The target is the CarD-like transcriptional regulator from an unclassified Clostridium, possibly one domain of it, and the binder is an 82-residue minibinder.

Target sequence: MFLIGDKVVYPMQGTGIVERIENKLFSGKSKEYTIIKILSNNLEIMIPSDKLSDSNLRKISDNSTLEDILFSLEETSSRNKSITAKERYQINSSKMKSGSLKDSAEVVYDLILMNKEKALNTSEKQLFNIAHKYLVQEVSLIKDISEVEAVDFLNLNLN

Starting design, the first baseline: NEAIRRNMALALRRYKNGESLFTIYAIFITVYFRIIESGEGDPELAELLKKSIEMYDAGKVNDPEYKRTKKEALELMERLLQ

Computed backbone of the complex, before any changes:
Amino acid sequence: MFLIGDKVVYPMQGTGIVERIENKLFSGKSKEYTIIKILSNNLEIMIPSDKLSDSNLRKISDNSTLEDILFSLEETSSRNKSITAKERYQINSSKMKSGSLKDSAEVVYDLILMNKEKALNTSEKQLFNIAHKYLVQEVSLIKDISEVEAVDFLNLNLN
Amino acid sequence: NEAIRRNMALALRRYKNGESLFTIYAIFITVYFRIIESGEGDPELAELLKKSIEMYDAGKVNDPEYKRTKKEALELMERLLQ
Repeated sequence: MFLIGDKVVYPMQGTGIVERIENKLFSGKSKEYTIIKILSNNLEIMIPSDKLSDSNLRKISDNSTLEDILFSLEETSSRNKSITAKERYQINSSKMKSGSLKDSAEVVYDLILMNKEKALNTSEKQLFNIAHKYLVQEVSLIKDISEVEAVDFLNLNLN
Repeated sequence: NEAIRRNMALALRRYKNGESLFTIYAIFITVYFRIIESGEGDPELAELLKKSIEMYDAGKVNDPEYKRTKKEALELMERLLQ
């Protein structure tokens, strides 16, 4: 259940806030809509409230969850020499579709490790930038710090 | 305004036709309500409406409410552009 003021993560759009919950007349029928405001660009997205369960929309994680994820990254990281660069990219891209904090952190961490071994290609750099952006946004909200401060925090914990 | 419309267009480009249908539906609804609120024949909103419809239709979901809403949105936009 989402309430007005809830800080949320909208997959592939970033962090947002439940700005309003309104009844709208639509095709002759009154339905309840939840309005999410995406914080980075002020985009308002209207979601039928009865379809929220069909989405990967979620509330932001708590700080203990974030810390557990960051602590566990070395243990959960996996590489397989039989995996092609294309397969690895597809796996990391798929992780980003879930909208989970753990998946975003894993993608960022994996790409940092890959970059230490060999410079990332264009597609891998784009994926890193997206995953890093979403991770920074959520950390900023979880810890109530600026995005600049969230970048510094992540640099200390992932590099 | 123009920044918001640009951001909706960029959001749509992140999805392939027939994928992420929940998000495409939400964008379609958002664009339609902006057309209603503006009451204007805005070519940028019309293009966004058409694109979201194209992308959602590619999913081939049988949703009578969507089909009704799509018909109404296209009729409204056609009237406003005339």

Every structure and every effect on binding described here is a presumably reasonable guess from a structure prediction model; nothing was measured.

## Arg14Tyr on helix 1

Problem: What happens when the positive side chain of Arg14, on the binder's first helix, is swapped for an aromatic one?

Solution: The variant is predicted to bind about as well as the baseline, which stays as it is. Arg14 hydrogen-bonds to the backbone of target Met12 but sits near Lys133, another positive charge. Tyr14 packs against Met12 and Ile130 instead. Elsewhere, binder Tyr15 and Thr23 lose hydrogen bonds to Gln13 and Tyr10, while Glu19 gains a salt bridge with Lys97. These gains and losses may roughly cancel.

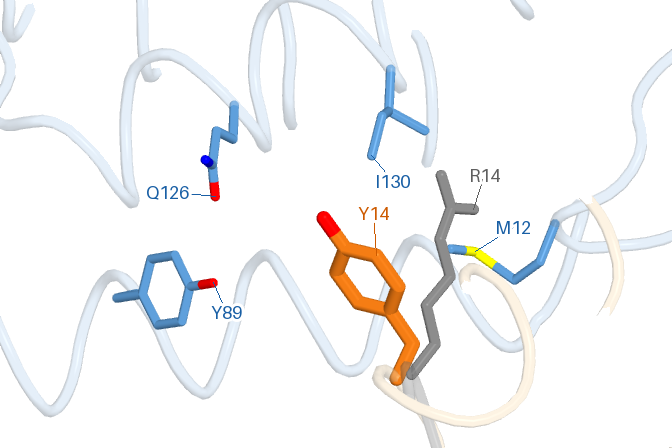
Close-up of Arg14Tyr with target residues Met12, Tyr89, Gln126 and Ile130; the old side chain is gray, the new one orange and the target's residues blue. Dashes in these pictures mark polar contacts in a single prediction; a bond that most other predictions lack is treated as absent in the text.

## Glu65Gln on helix 4

Problem: Does Glu65, on the binder's last helix, need its negative charge, or will the similarly sized but neutral glutamine do?

Solution: The substitution is predicted to impair binding, so Glu65 stays. In the baseline it forms a salt bridge with target Lys31. Glutamine has no charge to offer that lysine, which probably accounts for some of the loss. The new side chain is not placed confidently, so its own contacts can't be read.

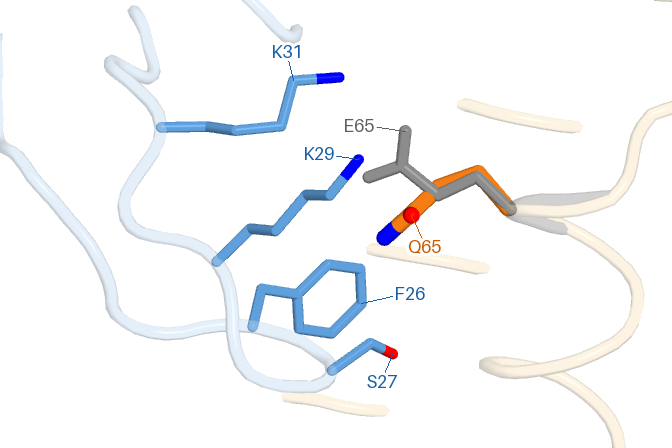
Close-up of Glu65Gln with target residues Phe26, Ser27, Lys29 and Lys31.

## Ala26Leu on helix 2

Problem: Ala26 sits in the middle of helix 2, facing the target. Would a larger greasy side chain fill the space better?

Solution: This variant scores far below the baseline and is dropped. Ala26 only grazes Tyr10, Ile45, Met46 and Ile47 of the target. That surface is greasy enough for leucine, so the likelier trouble is size: there may be no room for more than a methyl group. The model gives no reliable position for Leu26, so this remains an inference.

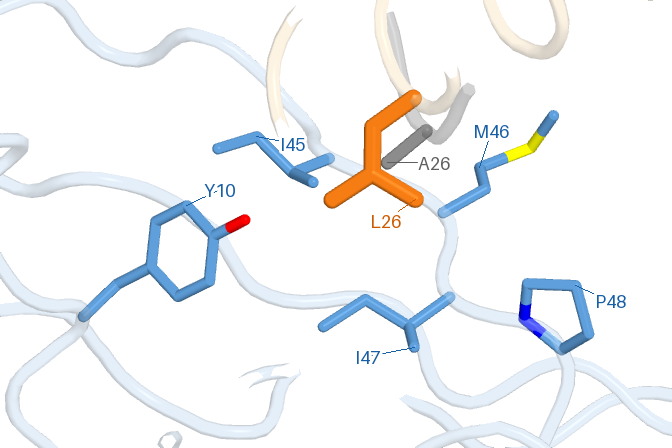
Close-up of Ala26Leu with target residues Tyr10, Ile45, Met46, Ile47 and Pro48.

## Thr23Ile and Phe33Glu on helix 2

Problem: Two positions on helix 2 change together. Can Thr23 become purely greasy while Phe33 becomes acidic?

Solution: No real change in affinity is expected, and neither substitution is kept. Thr23 hydrogen-bonds to target Tyr10 and packs on it; Ile23 loses the bond but packs on both Tyr10 and Gln13. Phe33 packs on Lys24, Phe26 and Met46. Glu33 still touches all three and adds a salt bridge with Lys24, a charge pairing that may make up for the lost aromatic ring. The pair was tested only together, so one change could be masking the other.

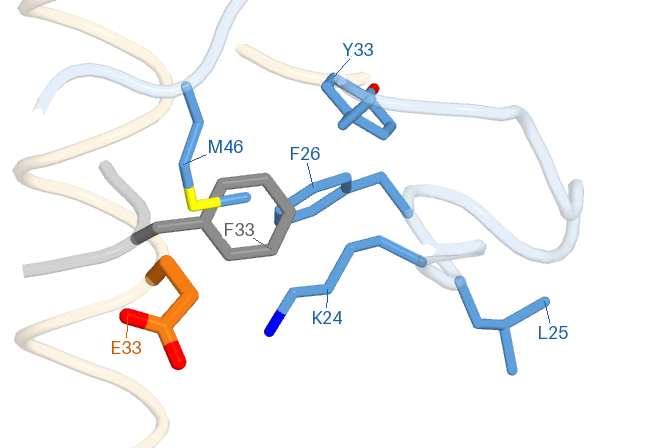
Close-up of Phe33Glu with target residues Lys24, Leu25, Phe26, Tyr33 and Met46.

## Ala26Lys and Arg68Tyr on helices 2 and 4

Problem: What if Ala26 becomes a long, charged lysine while Arg68, on helix 4, becomes tyrosine?

Solution: Together they are expected to reduce affinity sharply, and the baseline stands. Ala26 lies lightly against Tyr10, Ile45, Met46 and Ile47, a poor setting for a bulky charge. Arg68 sits near target Lys29, so removing its positive charge could have helped. Neither new side chain is placed with confidence, and the two effects can't be separated, though leucine at position 26 does badly by itself.

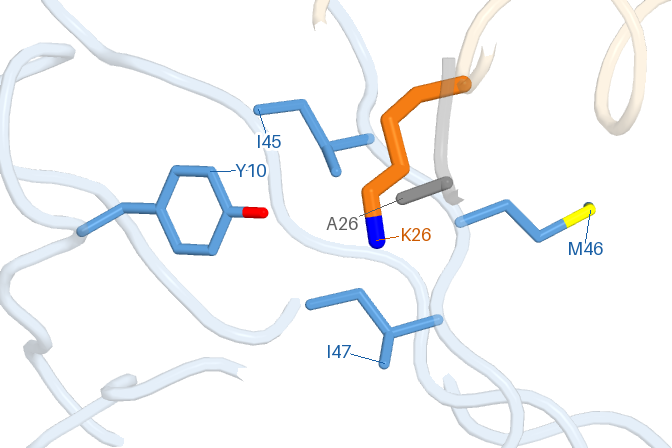
Close-up of Ala26Lys with target residues Tyr10, Ile45, Met46 and Ile47.

## Glu65Val on helix 4

Problem: If position 65 is given a greasy side chain rather than a polar one, how does the design fare?

Solution: It scores below the baseline, and Glu65 is retained. Valine, like glutamine, cannot form the salt bridge that Glu65 makes with target Lys31. Two quite different neutral side chains both cost predicted binding, which suggests that the negative charge matters here. Again, the model is unsure where the new side chain goes.

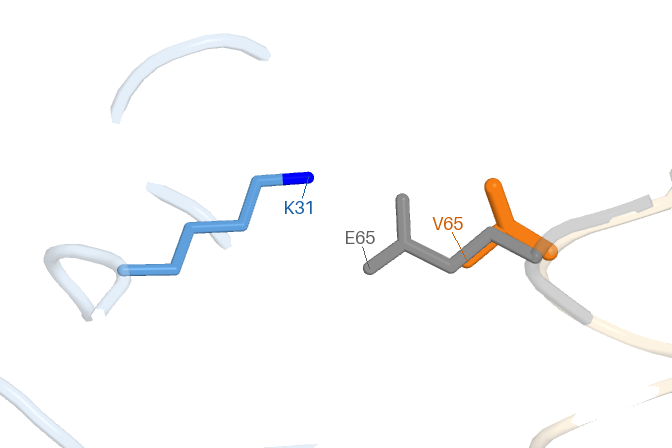
Close-up of Glu65Val with target residue Lys31.

## Ala3Glu and Ile36Lys on helices 1 and 2

Problem: Neither Ala3, near the start of helix 1, nor Ile36, late in helix 2, holds a steady contact with the target. What happens when both become charged?

Solution: The pair is predicted to improve binding, and both substitutions join the baseline. Glu3 still makes no steady contact. Lys36 now hydrogen-bonds to the backbone of target Leu25, within reach of a longer, polar side chain but not of isoleucine. That bond is a plausible reason for the gain, but neither change was tried alone.

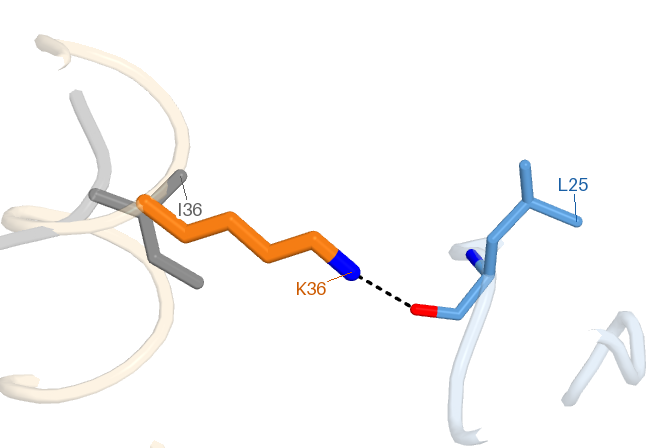
Close-up of Ile36Lys with target residue Leu25.

## Tyr66Phe on helix 4

Problem: Tyr66 has no steady contact with the target. Does removing its hydroxyl group make any difference?

Solution: The variant scores above the baseline and replaces it. Phe66 doesn't touch the target either, so its direct contacts explain nothing. Other binder residues do shift: Glu19 gains a salt bridge with Lys97, Phe28 packs on Phe26 and Phe33 reaches Leu25, while Arg34 loses its salt bridge with target Glu44. Why this substitution would cause those shifts is unclear.

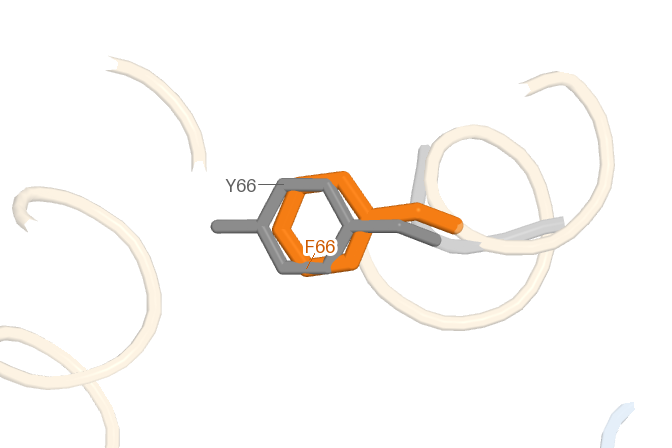
Close-up of Tyr66Phe, with no target residue near enough to be drawn.

## Val31Ile on helix 2

Problem: Val31 is on helix 2 but makes no steady target contact. What does one extra carbon do?

Solution: Affinity is expected to be enhanced, and Ile31 is carried forward. It doesn't contact the target, but the predicted pose of the binder shifts. Arg6 now hydrogen-bonds to the backbone of target Asn41 and packs on Leu43, where Leu10 joins it. In exchange, the contacts of Asn7 with Asn41, Met8 with Leu43 and Glu19 with Lys97 disappear. The new contacts on helix 1 may be the better set, though the link to position 31 is indirect.

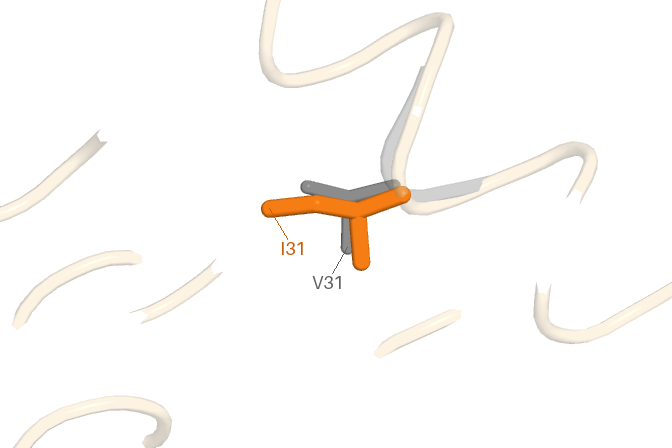
Close-up of Val31Ile, with no target residue near enough to be drawn.

## Glu78Lys on helix 4

Problem: Near the end of helix 4, away from the target, does reversing the charge of Glu78 matter?

Solution: Predicted binding is essentially unchanged, and the substitution is not adopted. Neither Glu78 nor Lys78 makes a steady contact with the target, which fits the flat result.

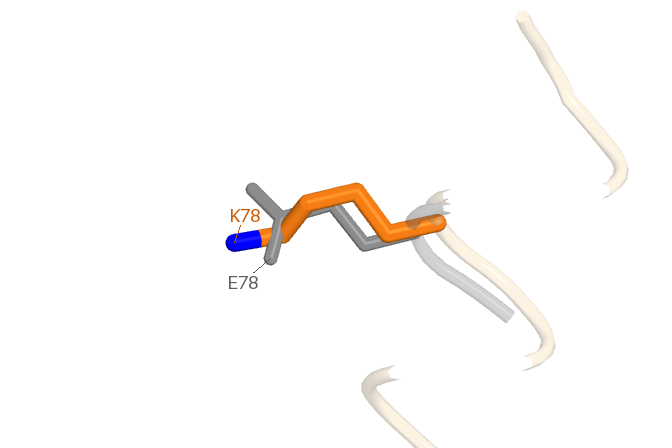
Close-up of Glu78Lys, with no target residue near enough to be drawn.

## Arg14Ala and Glu78Lys on helices 1 and 4

Problem: Now Glu78Lys is combined with Arg14Ala, which cuts a long side chain at the interface down to a stub. Can the binder spare it?

Solution: The combination is predicted to improve binding, and both changes enter the baseline. Arg14 had been hydrogen-bonding to target Gln13 and packing on it; Ala14 merely brushes it. Meanwhile Glu19 picks up a hydrogen bond to Gln13 and Thr23 packs on Tyr10, though Lys50 loses its contact with Ser27. Since Glu78Lys alone changes little, Arg14Ala probably matters to the gain, perhaps by leaving Gln13 free for Glu19. Arg14Ala was not tried alone.

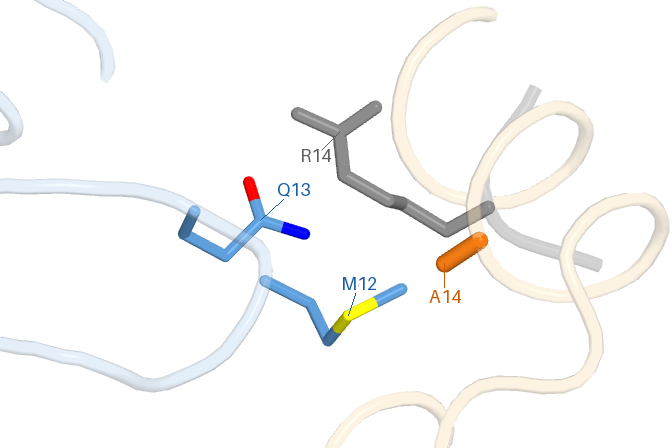
Close-up of Arg14Ala with target residues Met12 and Gln13.

## Ala26Tyr and Phe33Arg on helix 2

Problem: Could an aromatic ring succeed at position 26 while position 33 takes a positive charge?

Solution: This variant falls far below the baseline and is rejected. Tyr26 does pack on Tyr10, Ile45 and Ile47, more contact than Ala26 had. Phe33 packed on Lys24, Leu25, Phe26, Tyr33 and Met46; Arg33 keeps only Lys24 and Met46, and adds a hydrogen bond to the backbone of Leu25. Bulk at position 26 and a positive charge beside Lys24 are both plausible causes, but the pair doesn't say which dominates.

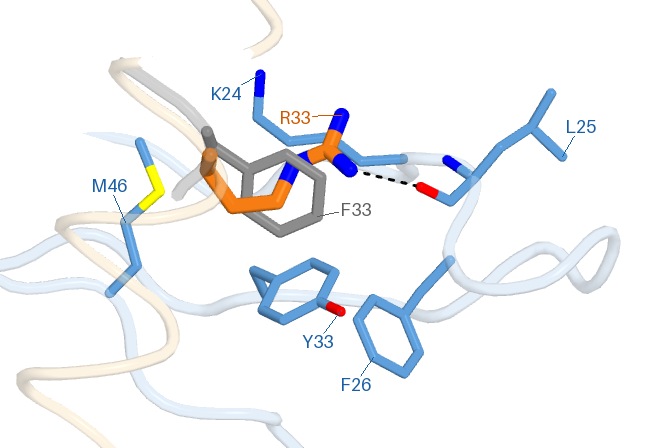
Close-up of Phe33Arg with target residues Lys24, Leu25, Phe26, Tyr33 and Met46.

## Glu54Asp on helix 3

Problem: Glu54 packs on target Phe26 and hydrogen-bonds to Ser27. Can the same charge on a shorter side chain do the job?

Solution: The variant performs on a par with the baseline, so Glu54 remains. Asp54 still packs on Phe26 but loses the bond to Ser27, possibly because it is shorter. Lys50 of the binder forms a hydrogen bond to Ser27 instead, which may cover the loss.

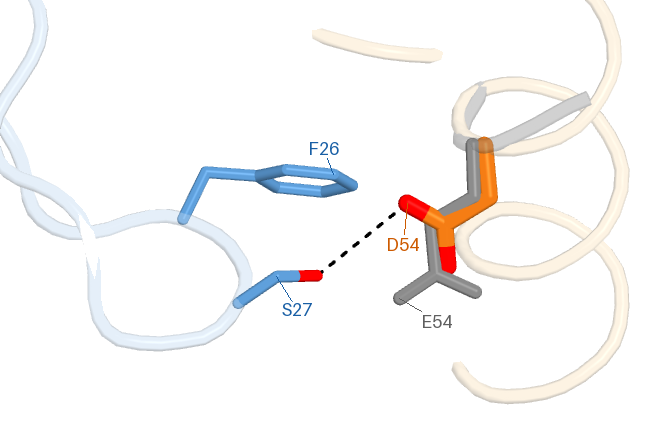
Close-up of Glu54Asp with target residues Phe26 and Ser27.

## Glu37Ala on helix 2

Problem: Glu37 forms a salt bridge with target Lys24. How much depends on it?

Solution: Little, it seems: predicted affinity barely moves, and the baseline keeps Glu37. Ala37 has no steady contact, so the salt bridge is simply gone. Arg34 also moves away from target Arg20, and easing that repulsion might offset the loss.

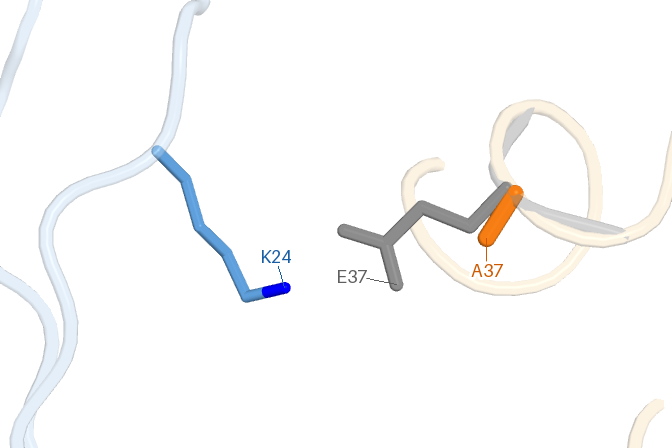
Close-up of Glu37Ala with target residue Lys24.

## Phe33Tyr on helix 2

Problem: Does a hydroxyl group on the ring at position 33 help or hinder?

Solution: Neither, by this prediction; the two designs are level and Phe33 stays. Tyr33 keeps its packing on Lys24, Tyr33 and Met46 of the target but gives up packing on Leu25 and Phe26. It gains hydrogen bonds to the Leu25 backbone and to target Tyr33. Polar contacts appear to replace greasy ones at no net benefit.

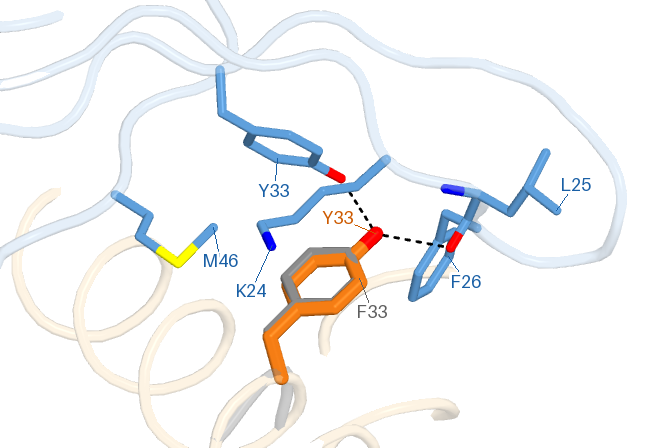
Close-up of Phe33Tyr with target residues Lys24, Leu25, Phe26, Tyr33 and Met46.

## Phe33Ile and Lys50Tyr on helices 2 and 3

Problem: What if the ring is removed from position 33 and another is added at position 50, on helix 3?

Solution: Binding is predicted to hold steady, and neither change is taken up. Ile33 keeps Lys24, Tyr33 and Met46 but loses Leu25 and Phe26, as a smaller side chain might. Tyr50 packs on Phe26, as Lys50 did, and adds packing and a hydrogen bond to Ser27. Glu54, however, loses its contacts with those same two target residues. The new ring may largely be taking over Glu54's role.

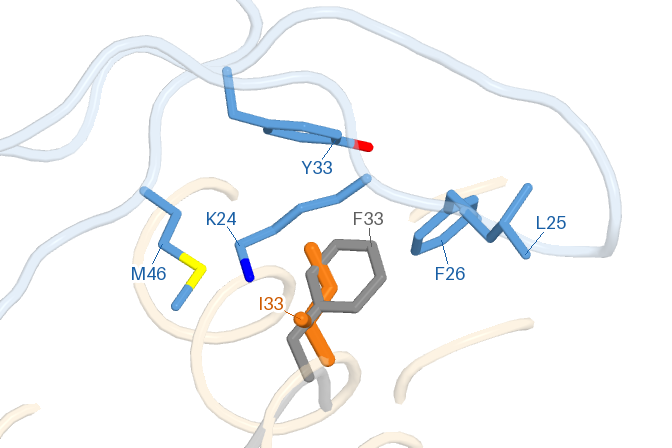
Close-up of Phe33Ile with target residues Lys24, Leu25, Phe26, Tyr33 and Met46.

## Arg6Lys and Arg34Lys on helices 1 and 2

Problem: Two arginines become lysines. Is a positive charge enough at these positions?

Solution: The variant is expected to reduce affinity substantially, so both arginines stay. Lys6 still packs on target Leu43 but loses Arg6's hydrogen bond to the Asn41 backbone. Lys34 keeps the salt bridge with target Glu44 and packs on Met46. Phe22, Phe33 and Lys50 each lose a contact as well. The missing bond at position 6 is the clearest direct loss, but it hardly seems enough to explain so large a drop, and the two changes were not separated.

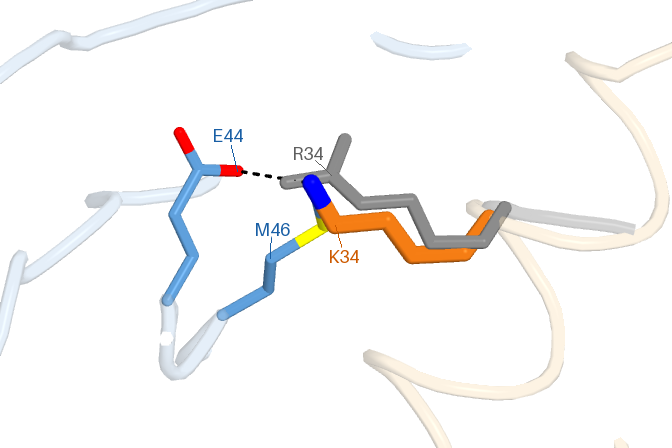
Close-up of Arg34Lys with target residues Glu44 and Met46.

## The best design

The last baseline is the overall best, predicted to bind far better than the starting design. It carries Ala3Glu, Arg14Ala, Val31Ile, Ile36Lys, Tyr66Phe and Glu78Lys.

Final design: NEEIRRNMALALRAYKNGESLFTIYAIFITIYFRIKESGEGDPELAELLKKSIEMYDAGKVNDPEFKRTKKEALELMKRLLQ

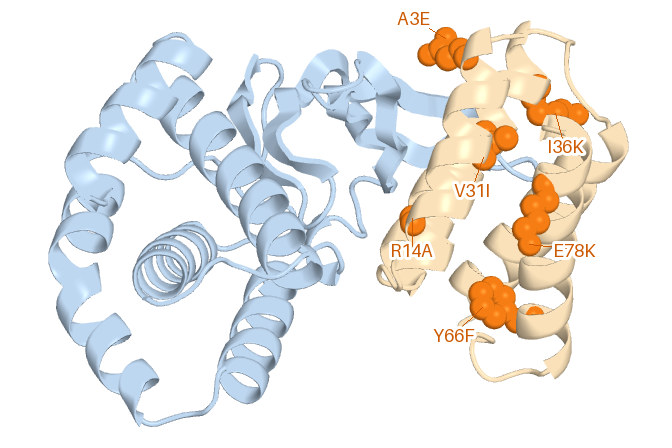
The whole final complex, with the target pale blue, the binder pale orange and the side chains that differ from the start shown as orange spheres.

## What this target wants from a binder

The predictions favor a binder whose second helix carries the interface. Phe22, Tyr25, Ile29, Tyr32 and Phe33 lay greasy and aromatic side chains over the target's Phe26, Tyr33, Met46, Ile47 and Pro48, while Thr30 hydrogen-bonds to the Met46 backbone. Of these, only position 33 was tested. It accepts tyrosine, and also isoleucine or glutamate in paired changes; arginine appears only in a poor pair.

Position 26 should stay small. Leucine alone is strongly unfavorable, and lysine and tyrosine both appear in variants that do badly.

Around the edges, the target's lysines suit acidic partners, but not all of these count equally. Glu65 seemed to matter in the starting design, whereas Glu37 looks dispensable later on. In the final pose it is Asp57 that pairs with Lys31. Arg6 and Arg34 are best left as arginine, though which of them matters more is unknown.

At position 14, a long side chain isn't needed. Finally, changes away from the interface, such as Tyr66Phe and Val31Ile, can also raise predicted binding, for reasons the contacts don't settle.